# Fitting a minibinder to a PIN-family toxin

How can a small protein grip a surface that is both oily and charged? The site on this target, a putative PIN-family toxin component of a toxin-antitoxin system from a Gemmatimonadota bacterium, mixes nonpolar side chains with arginines and exposed backbone. A binder must cover the greasy parts without stranding polar groups away from water.

The target sequence: MSTDRVPRLVLDTNLFVGWIFRPQAPAPARILRDWSAGRLRVCTSPAVLREVRATLGRLPATALRRDVIFELLENPDVTEVLEEVADSGWRCADPEDDKFLHLALAAEADALLTSDRALLAVHDFPVPVLKSGQWLRESRRRTE

The starting binder, 79 residues long: SLEILEAQLNSFRAFLDENPDITLDQLLEKLADFAEIFRNYFAQLEEDEEDAMSDEEVEAMLARIKKEVLAEFFRRKAQ

The predicted pose of the binder on its target:
Amino acid sequence: MSTDRVPRLVLDTNLFVGWIFRPQAPAPARILRDWSAGRLRVCTSPAVLREVRATLGRLPATALRRDVIFELLENPDVTEVLEEVADSGWRCADPEDDKFLHLALAAEADALLTSDRALLAVHDFPVPVLKSGQWLRESRRRTE
Amino acid sequence: SLEILEAQLNSFRAFLDENPDITLDQLLEKLADFAEIFRNYFAQLEEDEEDAMSDEEVEAMLARIKKEVLAEFFRRKAQ
């Protein structure tokens, strides 16, 4: 019964930047498609949302792609906002990215998706830290 | 690649359409913000990714984007 719940993911900001800069890249596009369909749930926090808004607001991204990302982030059917995220004590090489580690633990995420070397290098982190392509390959085996 | 270049130029054209009264200083600030994020993103791509670019290729693309966006900006102001 509990094994039928949708995956809970924390997404690094650069996944959205990738979808904007590389609209044909298959892994980010597939993640957004699964997210919009409700086949996965994204977990976020006010601190992460502030970073996403600041980063995407600095881009001349077309209103369509940026609007889609924010529509999904603001949709409680597919996105959960954790208002209080405790400092987990975990750190990565880039202190500005520590909030993703805190969030992944607080959300009890199934994975943190990133290509950031600082996050990927964290040893023994209890939540899998994966690139989007790796997660997609592993989730296909689990569901198919 | 040409697809990445075209996507960015289309984004800047739409941005200029939405901001017809933008000043040169404001546009240069937007271009600088874009360049910082663009560099950081492609620096994280693995070299075997389809769209991977060397630092030299990234700078060349940024220079071309800046040149074409400024040319379009000045063309619109000359109307």

All structures here are computed, and every effect on binding is estimated from them rather than measured. Each candidate mutates one binder residue and is compared with the parent, the best design so far.

## L45->K

The binder's loop residue L45 rests against the target's R22. What happens if it becomes lysine?

Prediction: Binding is essentially unchanged. K45 only grazes the target's S115 and R117. The binder's Y41 and E49 lose their hold on R22 while its I4 gains contact there, perhaps compensating. The parent stays.

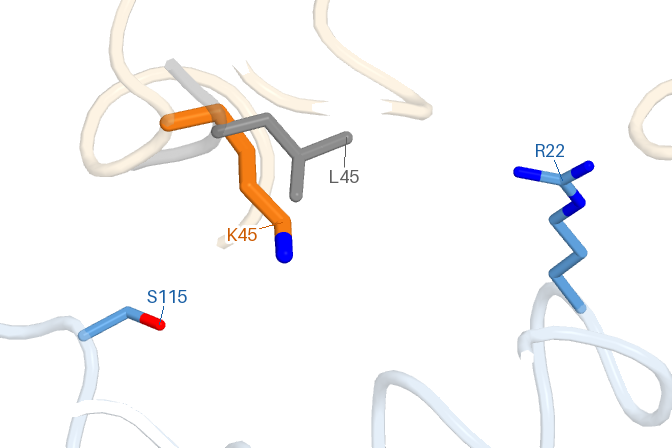
L45->K near the target's R22 and S115, with the old side chain gray, the new one orange and target residues blue. Here and below, any dashes link polar atoms that lie close in one sampled model; the discussion ignores those that don't recur across predictions.

## E46->H

In the same loop, E46 forms a salt bridge with the target's K131. Does its charge matter?

Prediction: Affinity holds about level. H46 merely brushes K131, suggesting that the bridge contributes little. E46 is retained.

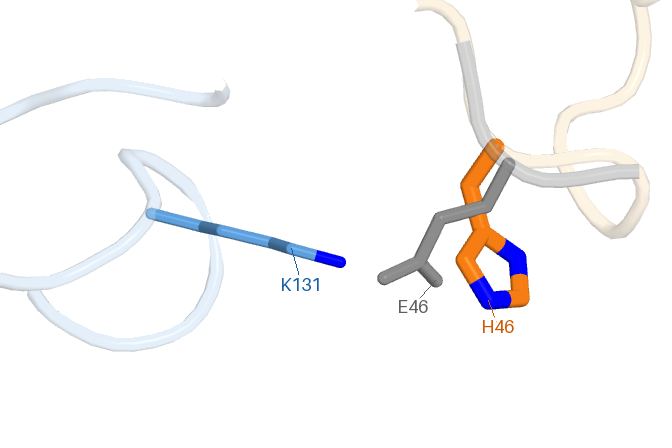
E46->H beside the target's K131.

## F15->Y

F15, in the binder's first helix, lies against the target's P60. What does adding a hydroxyl do?

Prediction: Binding is much the same. Tyrosine keeps the contact, presumably because either aromatic ring can cover a proline. The mutation is not kept.

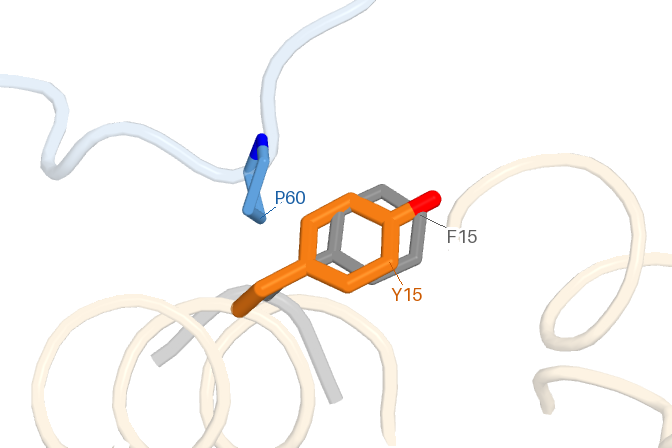
F15->Y beside the target's P60.

## F38->Q

F38, in the second helix, meets the target's F21. Can a polar amide stand in for the ring?

Prediction: Binding is severely reduced, and the candidate is dropped. The model cannot place this binder reliably, so its contacts are unknown. Losing the ring probably undermines the nonpolar surface facing F21.

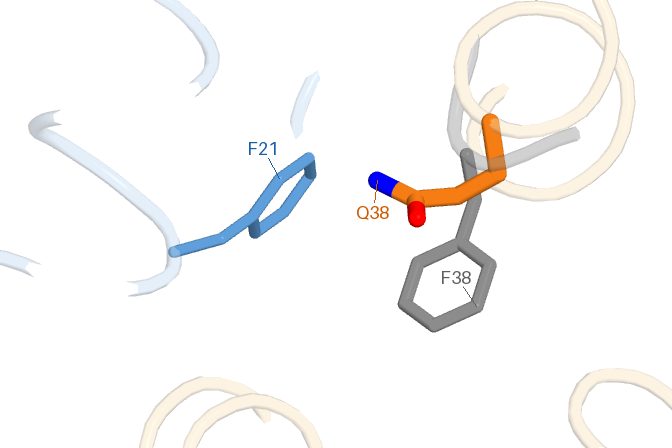
F38->Q with the target's F21.

## Q44->E

Q44, late in the second helix, hydrogen-bonds to the target's N14 and touches its D116. How does an acid fare?

Prediction: Affinity hardly moves. E44 preserves the hydrogen bond but brings like charge near D116, while the binder's I4 reaches the target's R22. Any repulsion seems mild or offset. Q44 stays.

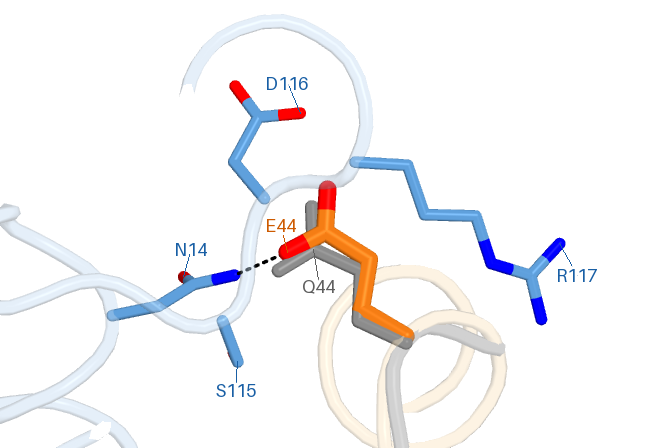
Q44->E among the target's N14, S115, D116 and R117.

## F12->W

F12, in the first helix, also contacts the target's P60. What follows from enlarging the ring?

Prediction: Binding is improved, and this candidate becomes the parent. W12 still lies against P60, although the binder's S11 no longer does. The broader indole may cover the proline more fully.

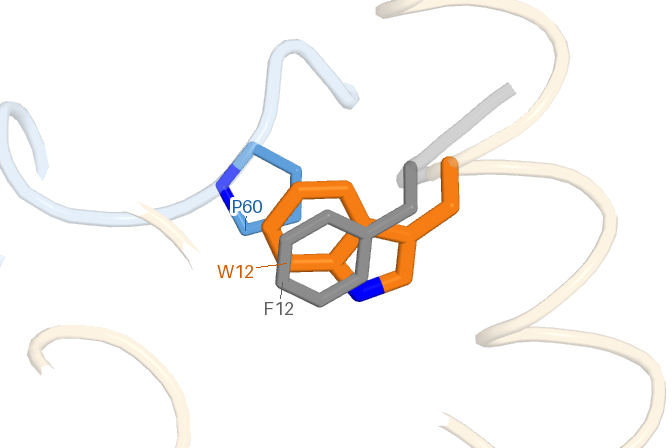
F12->W beside the target's P60.

## Q8->N

In the new parent, Q8 of the first helix leans on the target's F21. What if its amide sits one carbon closer to the helix?

Prediction: Affinity increases, so N8 joins W12 in the parent. Asparagine touches F21 and hydrogen-bonds to its backbone, as Q8 did in the starting design. The binder's I4, A7 and A14 now meet the target's R22, P23 and T62, respectively. A shorter link plausibly draws the helix closer.

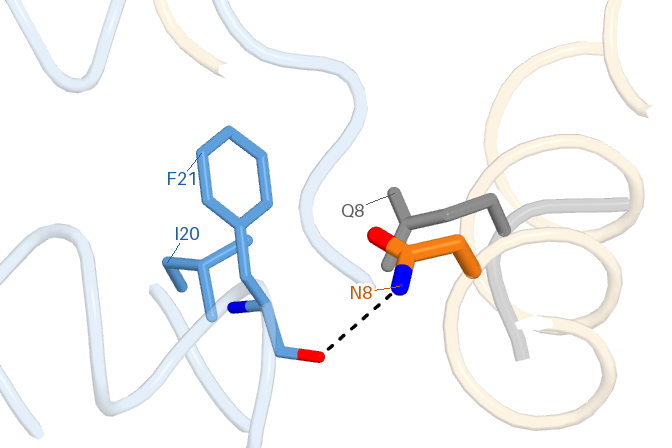
Q8->N near the target's I20 and F21.

## Y41->V

Y41, in the second helix, spans the target's N14, V17, G18, F21 and R22, and hydrogen-bonds to R22. Will a compact nonpolar side chain serve?

Prediction: Affinity decreases sharply, and Y41 stays. Valine reaches only V17 and F21, and the binder's K30 and I37 also lose contacts. It seems too short to fill the space, and it has no hydroxyl to offer.

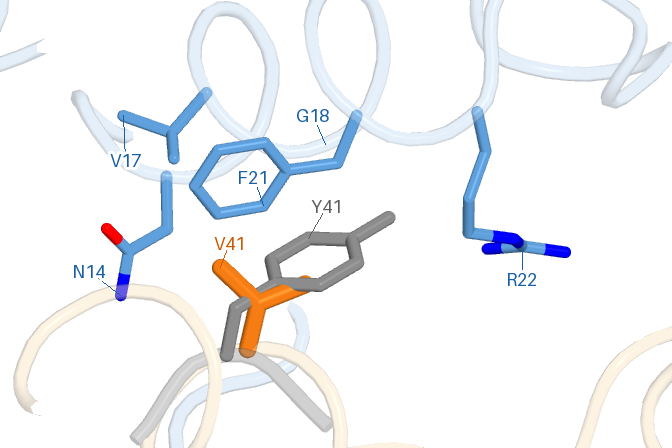
Y41->V facing the target's N14, V17, G18, F21 and R22.

## D48->S

The loop residue D48 makes no lasting contact with the target. Does serine make a difference?

Prediction: Binding is effectively unchanged. S48 stays clear too, which may explain the tolerance, though the binder's F42 slips off the target's F21. The parent stands.

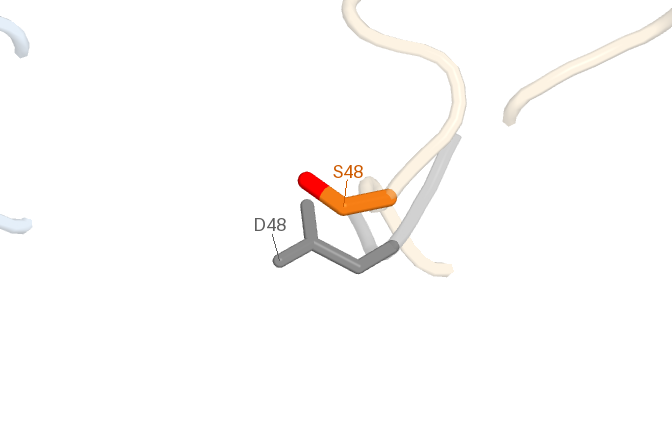
D48->S, with no target residue close enough to show.

## N10->Q

N10, in the first helix, just skims the target's T62. What does a longer amide do?

Prediction: There is no appreciable change in affinity. Q10 finds no consistent partner, though the binder's E50 meets the target's P26. The position looks peripheral, and N10 remains.

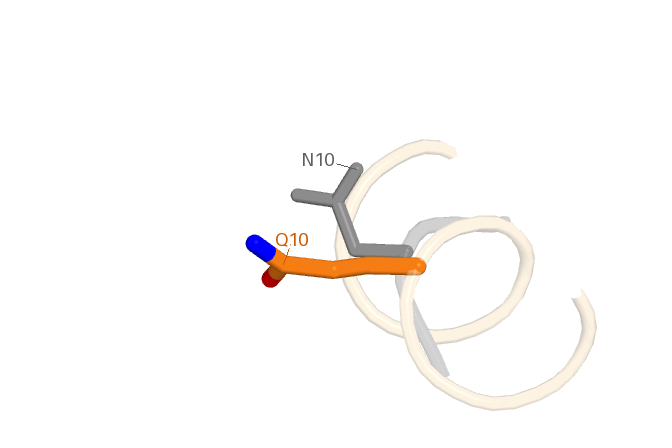
N10->Q, with no target residue within drawing distance.

## A14->E

The binder's A14, in the first helix, sits against the target's T62. How does glutamate fit?

Prediction: Binding stays about the same. E14 keeps that contact and hydrogen-bonds to the backbone of the target's A63. The bond may only repay the cost of shedding water. Alanine is kept.

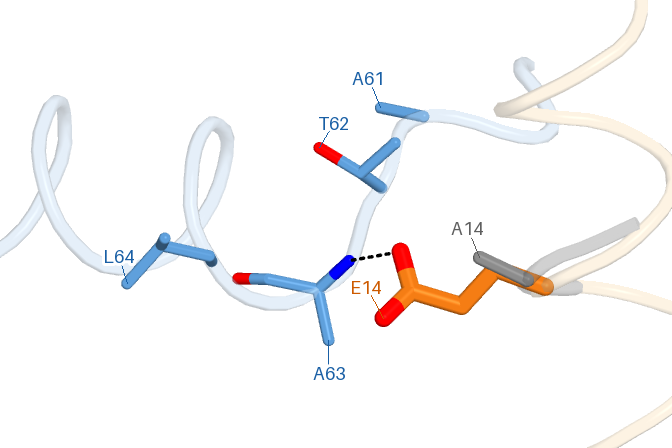
A14->E alongside the target's A61, T62, A63 and L64.

## E18->Y

E18, further along that helix, pairs with the target's R66. What if a ring replaces the charge?

Prediction: Affinity is little altered. Y18 trades the salt bridge for contact with the target's A63, and the binder's F42 leaves the target's F21. The bridge appears replaceable, but the parent stands.

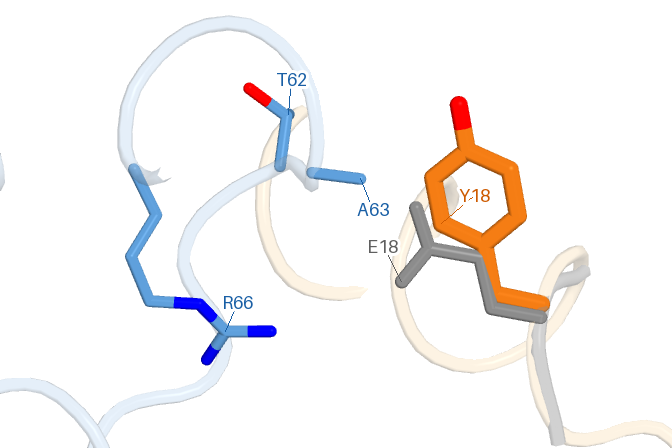
E18->Y near the target's T62, A63 and R66.

## D51->G

The loop residue D51 lies against the target's R22 and forms a salt bridge with it. What does removing the side chain do?

Prediction: The mutation greatly impairs binding and is discarded. G51 scarcely reaches R22, and the binder's L45 and F42 lose the target's R22 and F21, respectively. Both the missing charge and glycine's flexibility could loosen the loop; this candidate cannot separate them.

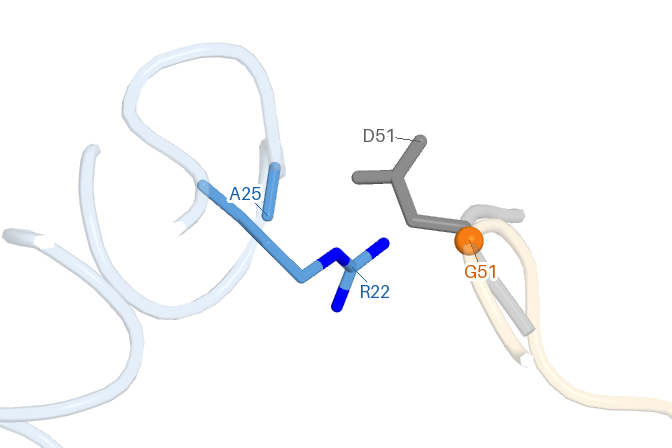
D51->G near the target's R22 and A25.

## N8->H

N8 touches the target's F21 and hydrogen-bonds to its backbone. Can histidine take that role?

Prediction: Binding is strongly reduced, so N8 stays. H8 touches F21 without the hydrogen bond. The contacts from the binder's I4, A7 and A14 vanish, though its Q44 gains the target's S115. Like the longer glutamine, the bulkier ring may hold the helix farther out.

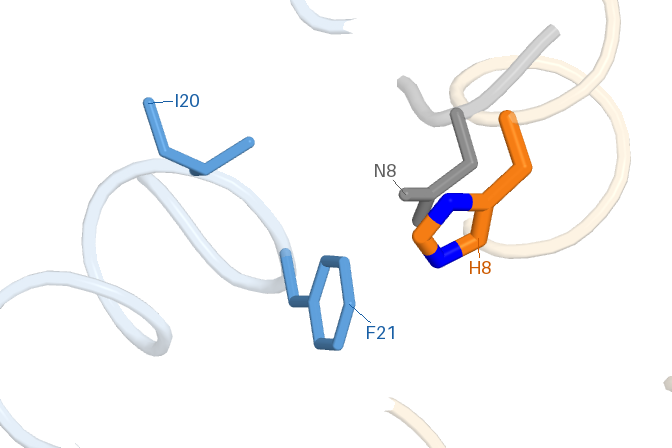
N8->H near the target's I20 and F21.

## I37->Y

I37, in the second helix, nestles among the target's V17, F21, T55, R58 and L59. How does tyrosine sit there?

Prediction: Affinity decreases, and I37 is retained. Y37 loses V17. The binder's K30 gains a hydrogen bond to the backbone of the target's R58, but D33 loses its packing against that arginine and E36 its salt bridge. The ring probably crowds the hollow.

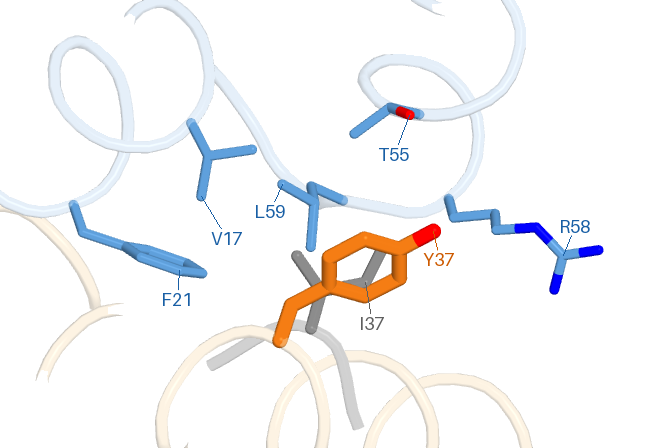
I37->Y among the target's V17, F21, T55, R58 and L59.

## E50->R

The loop residue E50 lightly brushes the target's R22 and P26. What does reversing its charge do?

Prediction: Binding is practically unaffected. R50 settles against P26, and with so little contact beforehand there was probably little to lose. E50 stays.

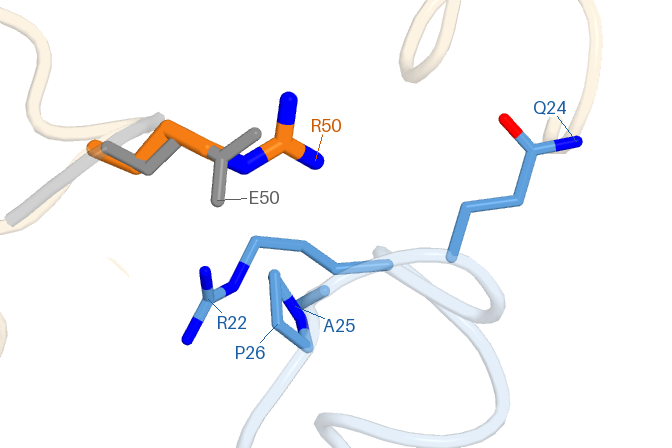
E50->R near the target's R22, Q24, A25 and P26.

## F38->I

F38 contacts the target's F21. Can a branched hydrocarbon do the same job?

Prediction: Affinity decreases steeply, and the parent is kept. I38 still touches F21, but contacts shift elsewhere. The binder's A14 loses the target's T62 and its K30 loses G57 and R58, while I4 and E49 find new partners. Since glutamine also fares badly, the ring's size and shape likely matter beyond simple greasiness.

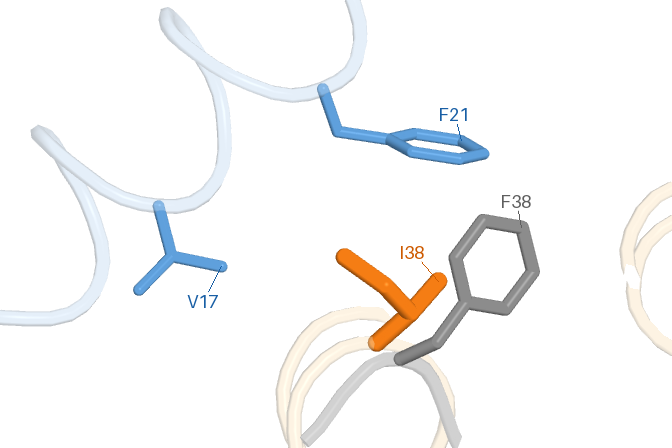
F38->I facing the target's V17 and F21.

## E18->I

E18 forms a salt bridge with the target's R66. What happens with isoleucine?

Prediction: Binding is about unchanged, and E18 remains. I18 makes no persistent contact with the target. Together with the tyrosine result, this suggests that the bridge is dispensable.

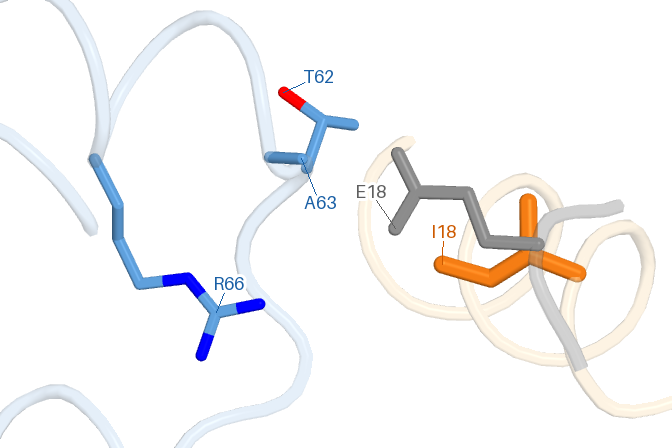
E18->I near the target's T62, A63 and R66.

## What this target wants

The best design carries F12->W + Q8->N. Its predicted binding is greatly improved over the start, and its interface is modelled with confidence.

The final sequence: SLEILEANLNSWRAFLDENPDITLDQLLEKLADFAEIFRNYFAQLEEDEEDAMSDEEVEAMLARIKKEVLAEFFRRKAQ

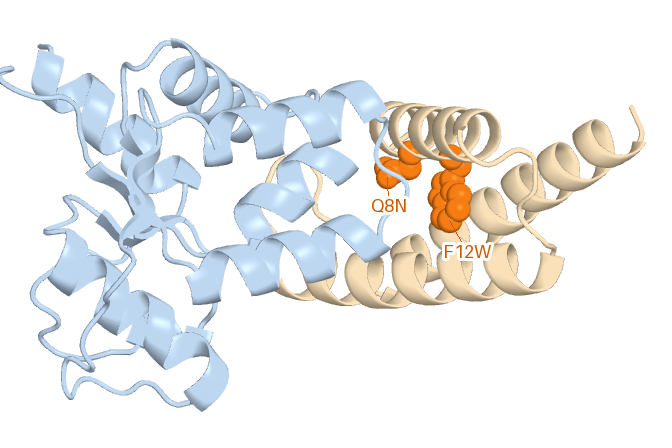
The whole final complex, with the target pale blue, the binder pale orange and the side chains that differ from the start as orange spheres.

The predictions favor a binder that surrounds the target's F21 with well-fitted side chains: phenylalanine at 38, a compact branched residue at 37, and tyrosine at 41, which also hydrogen-bonds to the target's R22. In the first helix, they favor a short amide at 8 for the F21 backbone and a broad ring at 12 for the target's P60. Either phenylalanine or tyrosine serves at 15.

In the loop, they favor keeping aspartate at 51 against R22, whereas the salt bridges from binder positions 18 and 46 appear optional. Positions 10, 14, 44, 45, 48 and 50 each accept the substitution tried, without predicted gain. The models argue against bulky rings at 8 or 37, giving up the rings at 38 or 41, and glycine at 51.